Engineer: The chemical problem here is a mixed surface. The target, a DUF3575 domain-containing protein from Chitinophagaceae, presents arginines and acids on its strands, aromatic rings among them, and a greasy loop near its C-terminal end. One nanobody has to satisfy all of that. Numbering runs sequentially along each chain.

Target sequence: MKTFVMWVLILWSMTASAQSFGIRLGHSLTPADYLSLRYEHWTNGTINFTLAGFAERSKNHSLNYANYGADLQAEYASSRNSDALPLWGWRAGLGATWQIENDPWVYKDLPGRSRMNYGAVCELSGECFISDAFRLNAFIQQKLLFNTKLGSLRSCFGLGLTYLFPSL

Starting nanobody: QVQLQESGGGLVQAGGSLRLSCAASGSRFRSYIMGWYRQAPGKEREFVAGINSRGVTAYADSVKGRFTISRDNDTVYLQMNSLKPEDTAVYYCAANWDPNQNSVDYMDYWGQGTQVTVSS

Structure prediction before any mutation:
């Protein structure tokens, strides 16, 4: 374990890669407002590993809750269309998700029991370069969650902005 | 499409200096990565130096400290100092317009090449 972790960190630090940071805003059909912050580690021009922290909140009178958690995904990014302006492409991602689901029903005036949900996430997105550092994106995300009171299937869609750190 | 035009090659004595230039044209956005590769007769093409649109550089170990890459928009320069006969090769300019394709091992567009000959 210790030696393996060391080699993974060494290999990660040796790869020539761009790093990206992004923010996404969206809507979950559960329903909820959705916000995430994303870090993308690109291993080559096509594959990245994304770590995202997210929060969702519903202020609906019938269903008032807040969830927050993290996703870890591997993403495939298409080749960009070099003849199109602006440059555009698509991505597909698959990974794991983990979140804290606050109990919405019993103790709205008192701390309720939190419940951990876990599962799978997949995602399809389109993006365009609005400069050589900024990308505008639109995404659709599907989750399958276990240990939840808010339903197992979660669908989310939205828009995001991603910054590519200067690297070579 | 994108066009790359190299200039500045020639014959130089060992220990001398030479400056290569490459201009890229034909795109609304500036290229993300520009770089230089070289190929000696009978050898595989190898990476020499690269620079991205925000000034980050990378060099092959064989040229570190001797060569300097710089850019002005979509014109890239390679200042080659302390030249050795081993540096004799055809030097190619290359460019990449896709920031997600951020590897110097993969380039979209290539120039025709310019000969650099270093005599002893």
């Amino acid at each position: 374990m210790k030696t393996f972790v060391m080699w993974v960190l060494i290999l990660w630090s040796m790869t020539a890669s761009a790093q990206s940071f992004g923010i996404r805003l969206g809507h979950s059909l559960t329903p909820a407002d959705y916000l995430s912050l994303r870090y993308e580690h690109w291993t080559n021009g096509t594959i990245n590993f994304t770590l995202a922290g997210f929060a969702e909140r519903s202020k609906n009178h019938s269903l008032n809750y807040a969830n927050y958690g993290a996703d870890l995904q591997a993403e495939y990014a298409s080749s960009r269309n070099s003849d199109a302006l602006p440059l555009w492409g698509w991505r597909a991602g698959l990974g794991a998700t983990w979140q804290i689901e606050n109990d919405p029903w019993v103790y709205k005036d008192l701390p309720g029991r939190s419940r951990m949900n876990y599962g799978a996430v997949c995602e399809l997105s389109g993006e365009c370069f609005i400069s050589d550092a900024f990308r505008l994106n639109a995404f659709i995300q599907q989750k399958l969650l276990f240990n939840t009171k808010l339903g197992s299937l979660r669908s989310c869609f939205g828009l995001g902005l991603t910054y590519l750190f200067p690297s070579l | 499409q994108v066009q790359l035009q190299e200039s500045g090659g020639g014959l130089v004595q060992a220990g001398g200096s030479l400056r290569l230039s490459c201009a890229a044209s034909g795109s609304r956005f500036r290229s993300y990565i520009m770089g230089w590769y070289r190929q000696a007769p009978g050898k595989e093409r190898e990476f020499v130096a690269g620079i991205n649109s925000r000034g980050v550089t990378a060099y092959a170990d064989s040229v570190k400290g001797r060569f300097t890459i710089s850019r002005d928009n979509d014109t890239v320069y390679l200042q080659m100092n302390s030249l050795k006969p081993e540096d004799t090769a055809v030097y190619y300019c290359a460019a990449n317009w896709d920031p997600n394709q951020n590897s110097v091992d993969y380039m979209d567009y290539w120039g025709q090449g310019t000969q650099v000959t270093v005599s002893s």

Engineer: How does the starting design meet that surface, and what do the answers rest on?

Analyst: Everything here is computed, not measured: poses come from a structure prediction model, and each mutant's effect is inferred from how confident that model is in the interface. In the starting pose, binder CDR1 places R30 in a salt bridge with target D132 and Y32 against D132 and L164. CDR2 runs along the target's 163–168 stretch, with R54 on A133 and P166. CDR3 reaches the strands, where D98 pairs with R80 and N100 sits on W42 and hydrogen-bonds to R135. This design is the first template.

Engineer: Start with Y32→N/N100→E, in CDR1 and CDR3. Does it strengthen the binding of the binder to the target?

Analyst: No, predicted binding gets much weaker, so the template stays. The model gives no reliable pose for the mutant, so only the old contacts can be read. Asparagine is probably too small to replace the tyrosine ring against target L164. The pair doesn't show which replacement does the damage.

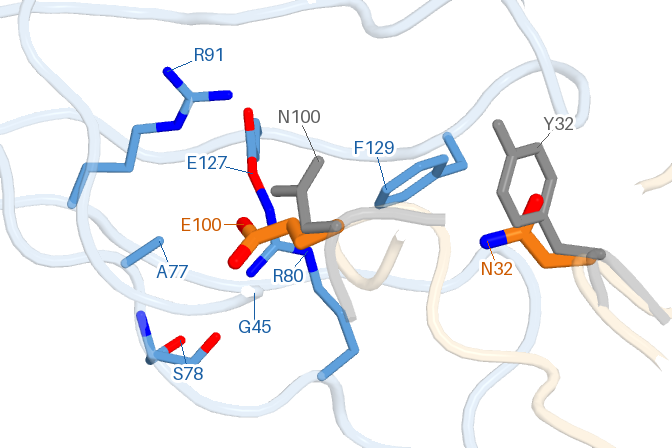
Y32→N/N100→E laid onto the earlier pose, near target R80, R91, E127 and F129; old side chains are gray, new ones orange and target residues blue. Throughout, dashed lines are the polar contacts of just the one model drawn; the text follows the consensus of the predictions, so the two can differ.

Engineer: What does N100→M/Q101→L do to binding? Both residues are in CDR3, with Q101 against target G45.

Analyst: It is predicted to weaken binding severely, and the template is unchanged. N100 offers target R135 a hydrogen bond, and a greasy methionine likely can't replace it. The new placement is too uncertain to say more, or to separate the two changes.

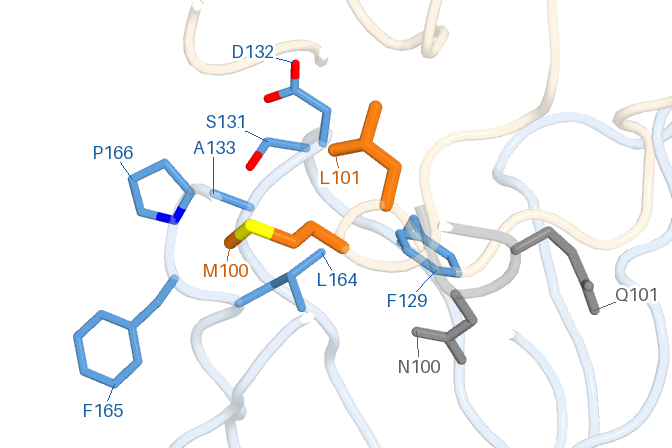
N100→M/Q101→L laid onto the earlier pose, with target F129, D132, L164 and P166 among the residues drawn.

Engineer: Is the Y32→R/G50→D variant going to bind the target worse? The arginine would sit near D132, and G50 in CDR2 only grazes L168.

Analyst: Yes, much worse by prediction; the template holds. Opposite charges at R32 and D132 ought to attract, so that change doesn't explain the drop. The likelier problem is a charged aspartate arriving beside greasy L168, though the mutant's pose is too unsure to confirm it.

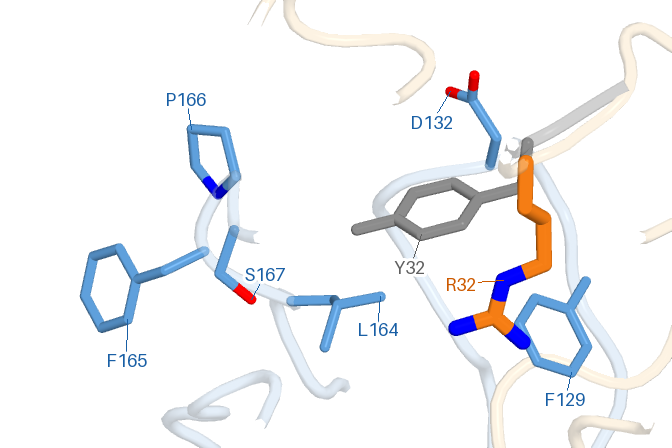
Y32→R laid onto the earlier pose, near target D132, L164, F165 and P166.

Engineer: Answer with up, down, or flat: how does the A58→G/D98→Y variant affect binding? A58 is in CDR2 and touches L168; D98 is in CDR3, paired with R80.

Analyst: Down, by prediction, though not as steeply as the previous mutants. The template remains. Glycine has no side chain to cover L168, which may cost something. The D98 salt bridge is also at stake, but this pair can't weigh one against the other.

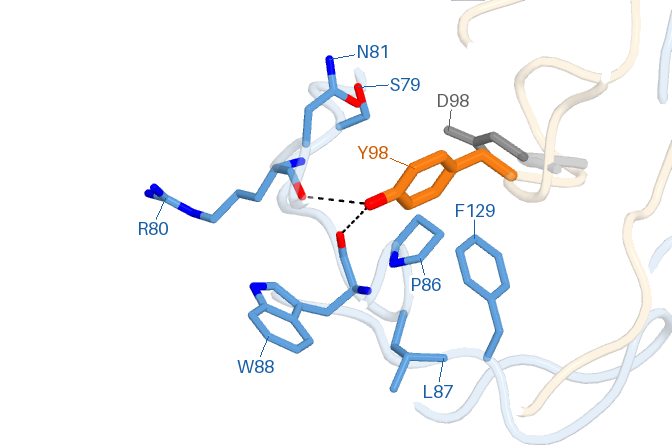
D98→Y in CDR3, near target R80, L87, W88 and F129.

Engineer: Rate A58→P/D98→P, the same two positions, as positive, negative, or null for affinity.

Analyst: Negative, most likely, and by a wide margin in the predictions. The template stays put. Proline restricts the backbone, so two of them may stop both loops from taking the shape the interface needs. No dependable new contacts exist to test that.

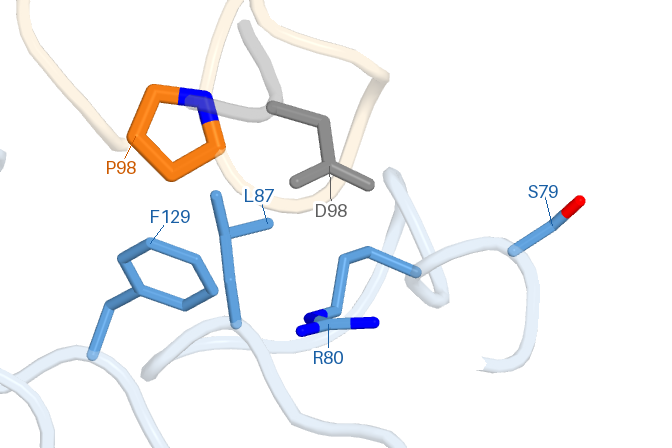
D98→P laid onto the earlier pose, near target R80, L87 and F129.

Engineer: Label the R54→M/N102→Y variant as gain, loss, or neutral with respect to binding. R54 is in CDR2; N102 is in CDR3, against S17 and A18.

Analyst: Loss, and a large one as modelled, so the template is kept. R54 packs on A133 and P166 and hydrogen-bonds to the backbone of L164. Methionine can cover greasy surface but lacks arginine's charge and hydrogen-bonding groups, a plausible cause. N102→Y came along too, so the blame can't be assigned.

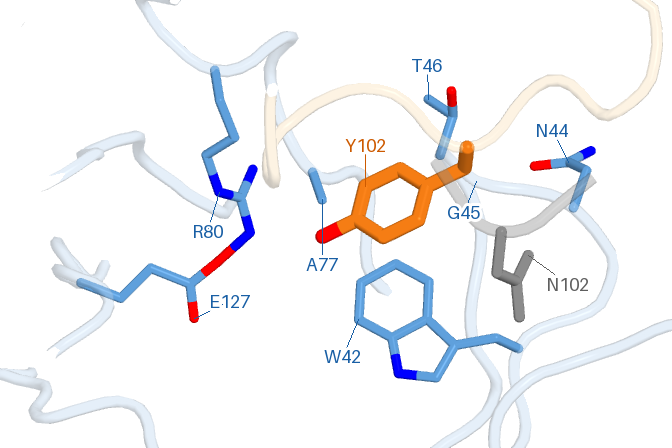
N102→Y laid onto the earlier pose, near target W42, G45, R80 and E127.

Engineer: Does G50→P/W97→Y strengthen the binding of the binder to the target? W97 begins the CDR3 stretch and only brushes L87.

Analyst: No, binding is predicted to get far weaker, and the template doesn't move. The contacts don't explain it, since neither original residue does much at the interface. A stiffer CDR2 backbone from the proline is one possibility.

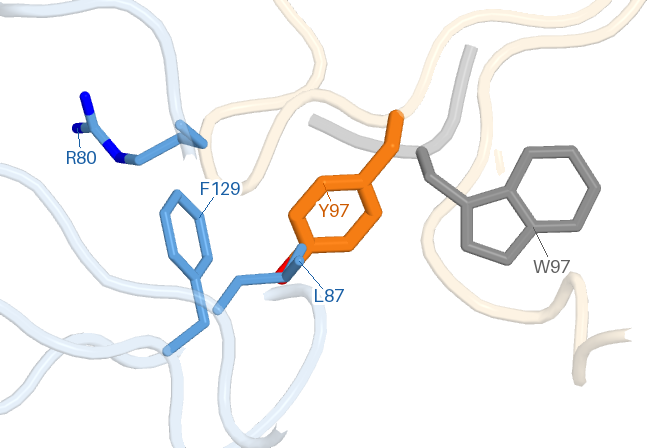
W97→Y laid onto the earlier pose, near target R80, L87 and F129.

Engineer: What does V56→L/N102→S do to binding? V56 is in CDR2, over S167 and L168.

Analyst: It is expected to weaken binding, plainly but not drastically. The template is still the starting design. Leucine keeps position 56 greasy, so the shorter serine, with less reach toward S17 and A18, is the likelier weak point. That remains an inference, because the two were changed together.

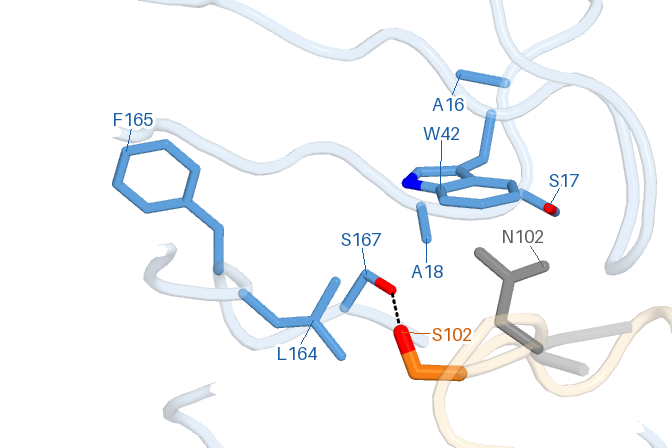
N102→S in CDR3, near target S17, A18, L164 and S167.

Engineer: Is the F29→L/N100→Y variant going to bind the target worse? F29 is in CDR1 and leans on L85.

Analyst: No, better, according to the predictions, and both replacements carry forward into a new template. Y100 packs on W42, G45, R80, E127, F129 and L164, its side chain hydrogen-bonds to R91 and E127, and its backbone hydrogen-bonds to S17. Tyrosine probably suits this spot because it brings a ring and a hydroxyl together. L29 shifts from L85 to L87; its own share is unknown.

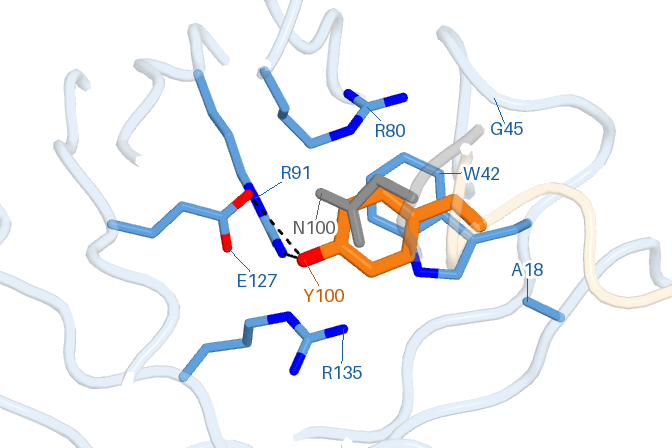
N100→Y in CDR3, near target W42, R80, R91, E127 and R135.

Engineer: On that template, answer with up, down, or flat: how does the R28→F/Y32→H/I51→F/A58→G variant affect binding? R28 now packs on D83 and Y32 on D132, while I51 and A58 graze L168.

Analyst: Down, and steeply, by prediction. The template is retained. Histidine is smaller and more polar than tyrosine, which may loosen the packing at D132. With four changes and no trustworthy pose, that is only one candidate.

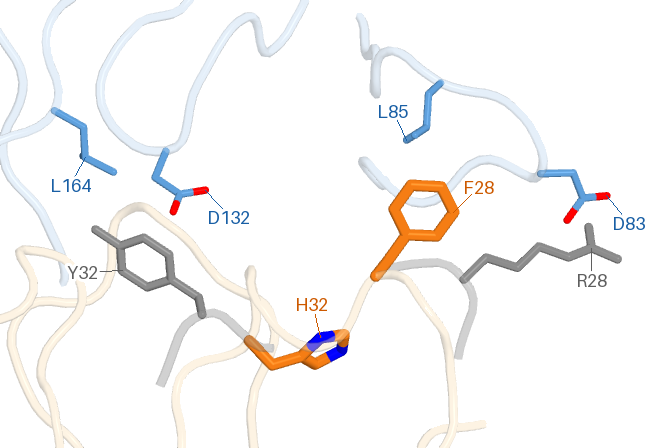
R28→F and Y32→H laid onto the earlier pose, near target D83, L85, D132 and L164.

Engineer: Rate R28→K/D98→Q as positive, negative, or null for affinity.

Analyst: Null, most likely; the predictions barely separate it from the template, which stays. K28 keeps its place on D83. Q98 loses the salt bridge with R80, and Q101 loses N44 and G45, but Y100 gains a hydrogen bond to R135. That gain may offset the losses.

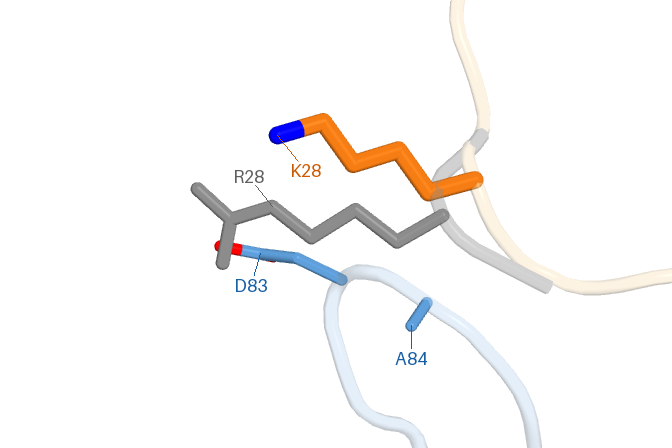
R28→K in CDR1, near target D83 and A84.

Engineer: Label the N52→S/V56→I/W97→T/N102→Q variant as gain, loss, or neutral with respect to binding. N52 and V56 both touch L168, W97 has no steady contact, and N102 bonds to S17 and S167.

Analyst: Gain, as predicted, and all four replacements join the template. Q102 keeps its backbone pairing with S17 and adds packing on L164 and S167, probably because it is longer than asparagine. I56 covers P166 as well as L168. S52 touches less than N52 did, and T97 touches nothing steadily. The credit can't be divided.

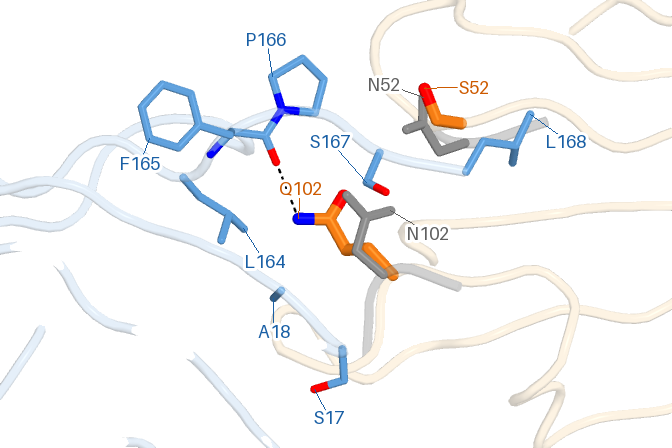
N52→S and N102→Q, near target S17, L164, P166, S167 and L168.

Engineer: Does S53→R/R54→Q/P99→D/Y100→L strengthen the binding of the binder to the target? S53 hydrogen-bonds to D132, and P99 packs on F129.

Analyst: No, binding is predicted to get much weaker, and the template survives. Leucine has neither the ring nor the hydroxyl that Y100 uses among W42, F129, R91 and E127, a likely part of the loss. The other three changes may contribute, and the mutant's contacts can't be read with confidence.

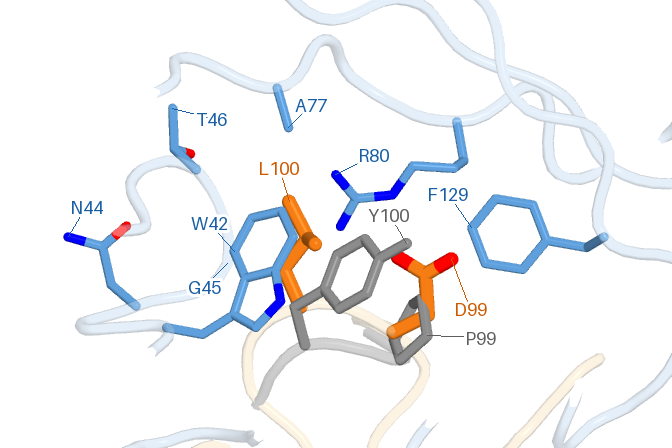
P99→D and Y100→L laid onto the earlier pose, near target W42, G45, R80 and F129.

Engineer: What does R28→G/S103→T do to binding? In this template R28 has no steady contact, and S103 just grazes L168.

Analyst: It strengthens binding, by prediction, and both replacements enter the template. With R28 idle, there was probably little to lose by trimming it. The clearer changes are elsewhere: R54 adds D132 and a hydrogen bond to Y163, and P99 adds R80, while Q102 loses a backbone hydrogen bond to S167. How the two replacements cause this isn't evident from the contacts.

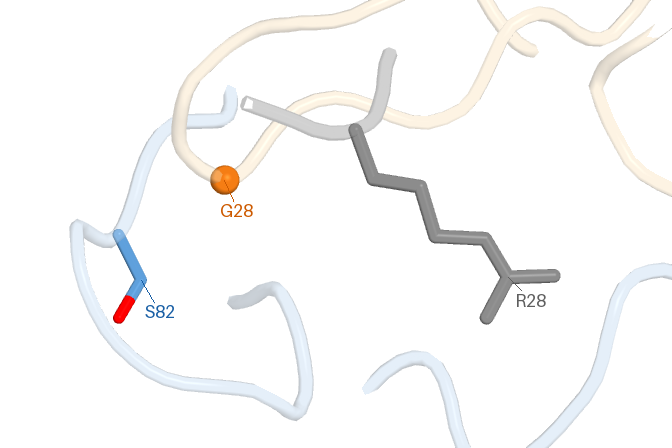
R28→G, with the old binder laid onto the new pose, near target S82.

Engineer: Is the R54→I/A58→G/Y100→F/Q101→E variant going to bind the target worse? Y100 now also hydrogen-bonds to R135, and Q101 packs on N44.

Analyst: Yes, far worse in the predictions, so the template stands. Phenylalanine keeps the ring but lacks the hydroxyl, so its side chain can't make Y100's hydrogen bonds to R91, E127 and R135. That is a reasonable suspect, but R54 and two other residues changed as well.

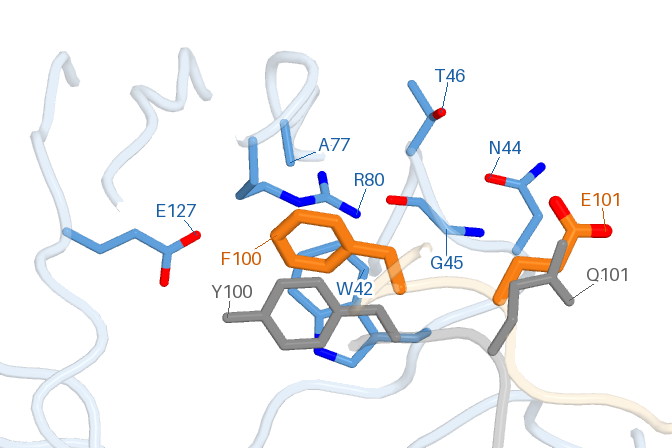
Y100→F and Q101→E laid onto the earlier pose, near target W42, G45, R80 and E127.

Engineer: Which design comes out on top?

Analyst: The last template, carrying R28→G, F29→L, N52→S, V56→I, W97→T, N100→Y, N102→Q and S103→T. It is predicted to be far better than the start, with moderate confidence in its interface. Whether it really binds is unknown.

Final design: QVQLQESGGGLVQAGGSLRLSCAASGSGLRSYIMGWYRQAPGKEREFVAGISSRGITAYADSVKGRFTISRDNDTVYLQMNSLKPEDTAVYYCAANTDPYQQTVDYMDYWGQGTQVTVSS

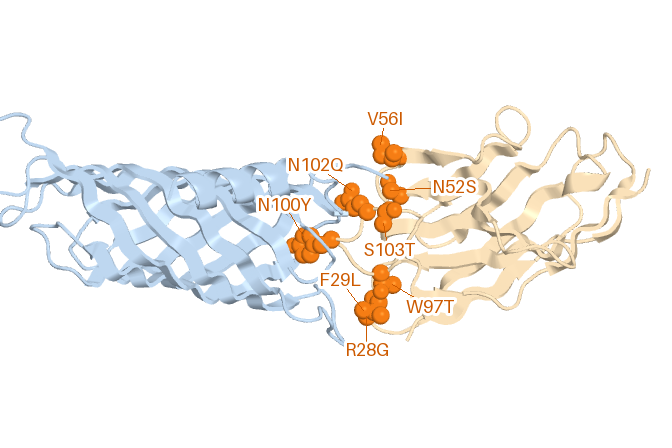
The whole final complex, with the target pale blue, the binder pale orange and the side chains that differ from the start shown as orange spheres.

Engineer: So what does this target want from a binder?

Analyst: The predictions favor tyrosine at 100, where ring and hydroxyl meet W42, F129, R91, E127 and R135; mutants with glutamate, methionine, leucine or phenylalanine there all fall sharply, though always alongside other changes. They favor arginine at 54, for D132, Y163 and the L164 backbone, and tyrosine at 32. Along the greasy loop, they favor isoleucine at 56 and alanine at 58, over P166 and L168. At 102, glutamine looks better than serine or tyrosine.

Position 28 is forgiving: lysine is tolerated and glycine appears in a better design. The D98 salt bridge with R80 looks helpful but not essential, since glutamine holds steady there in company with R28→K. What to avoid, with the same caution about combined changes, is proline at 50, 58 or 98, charge at 50, and greasy side chains in place of R54.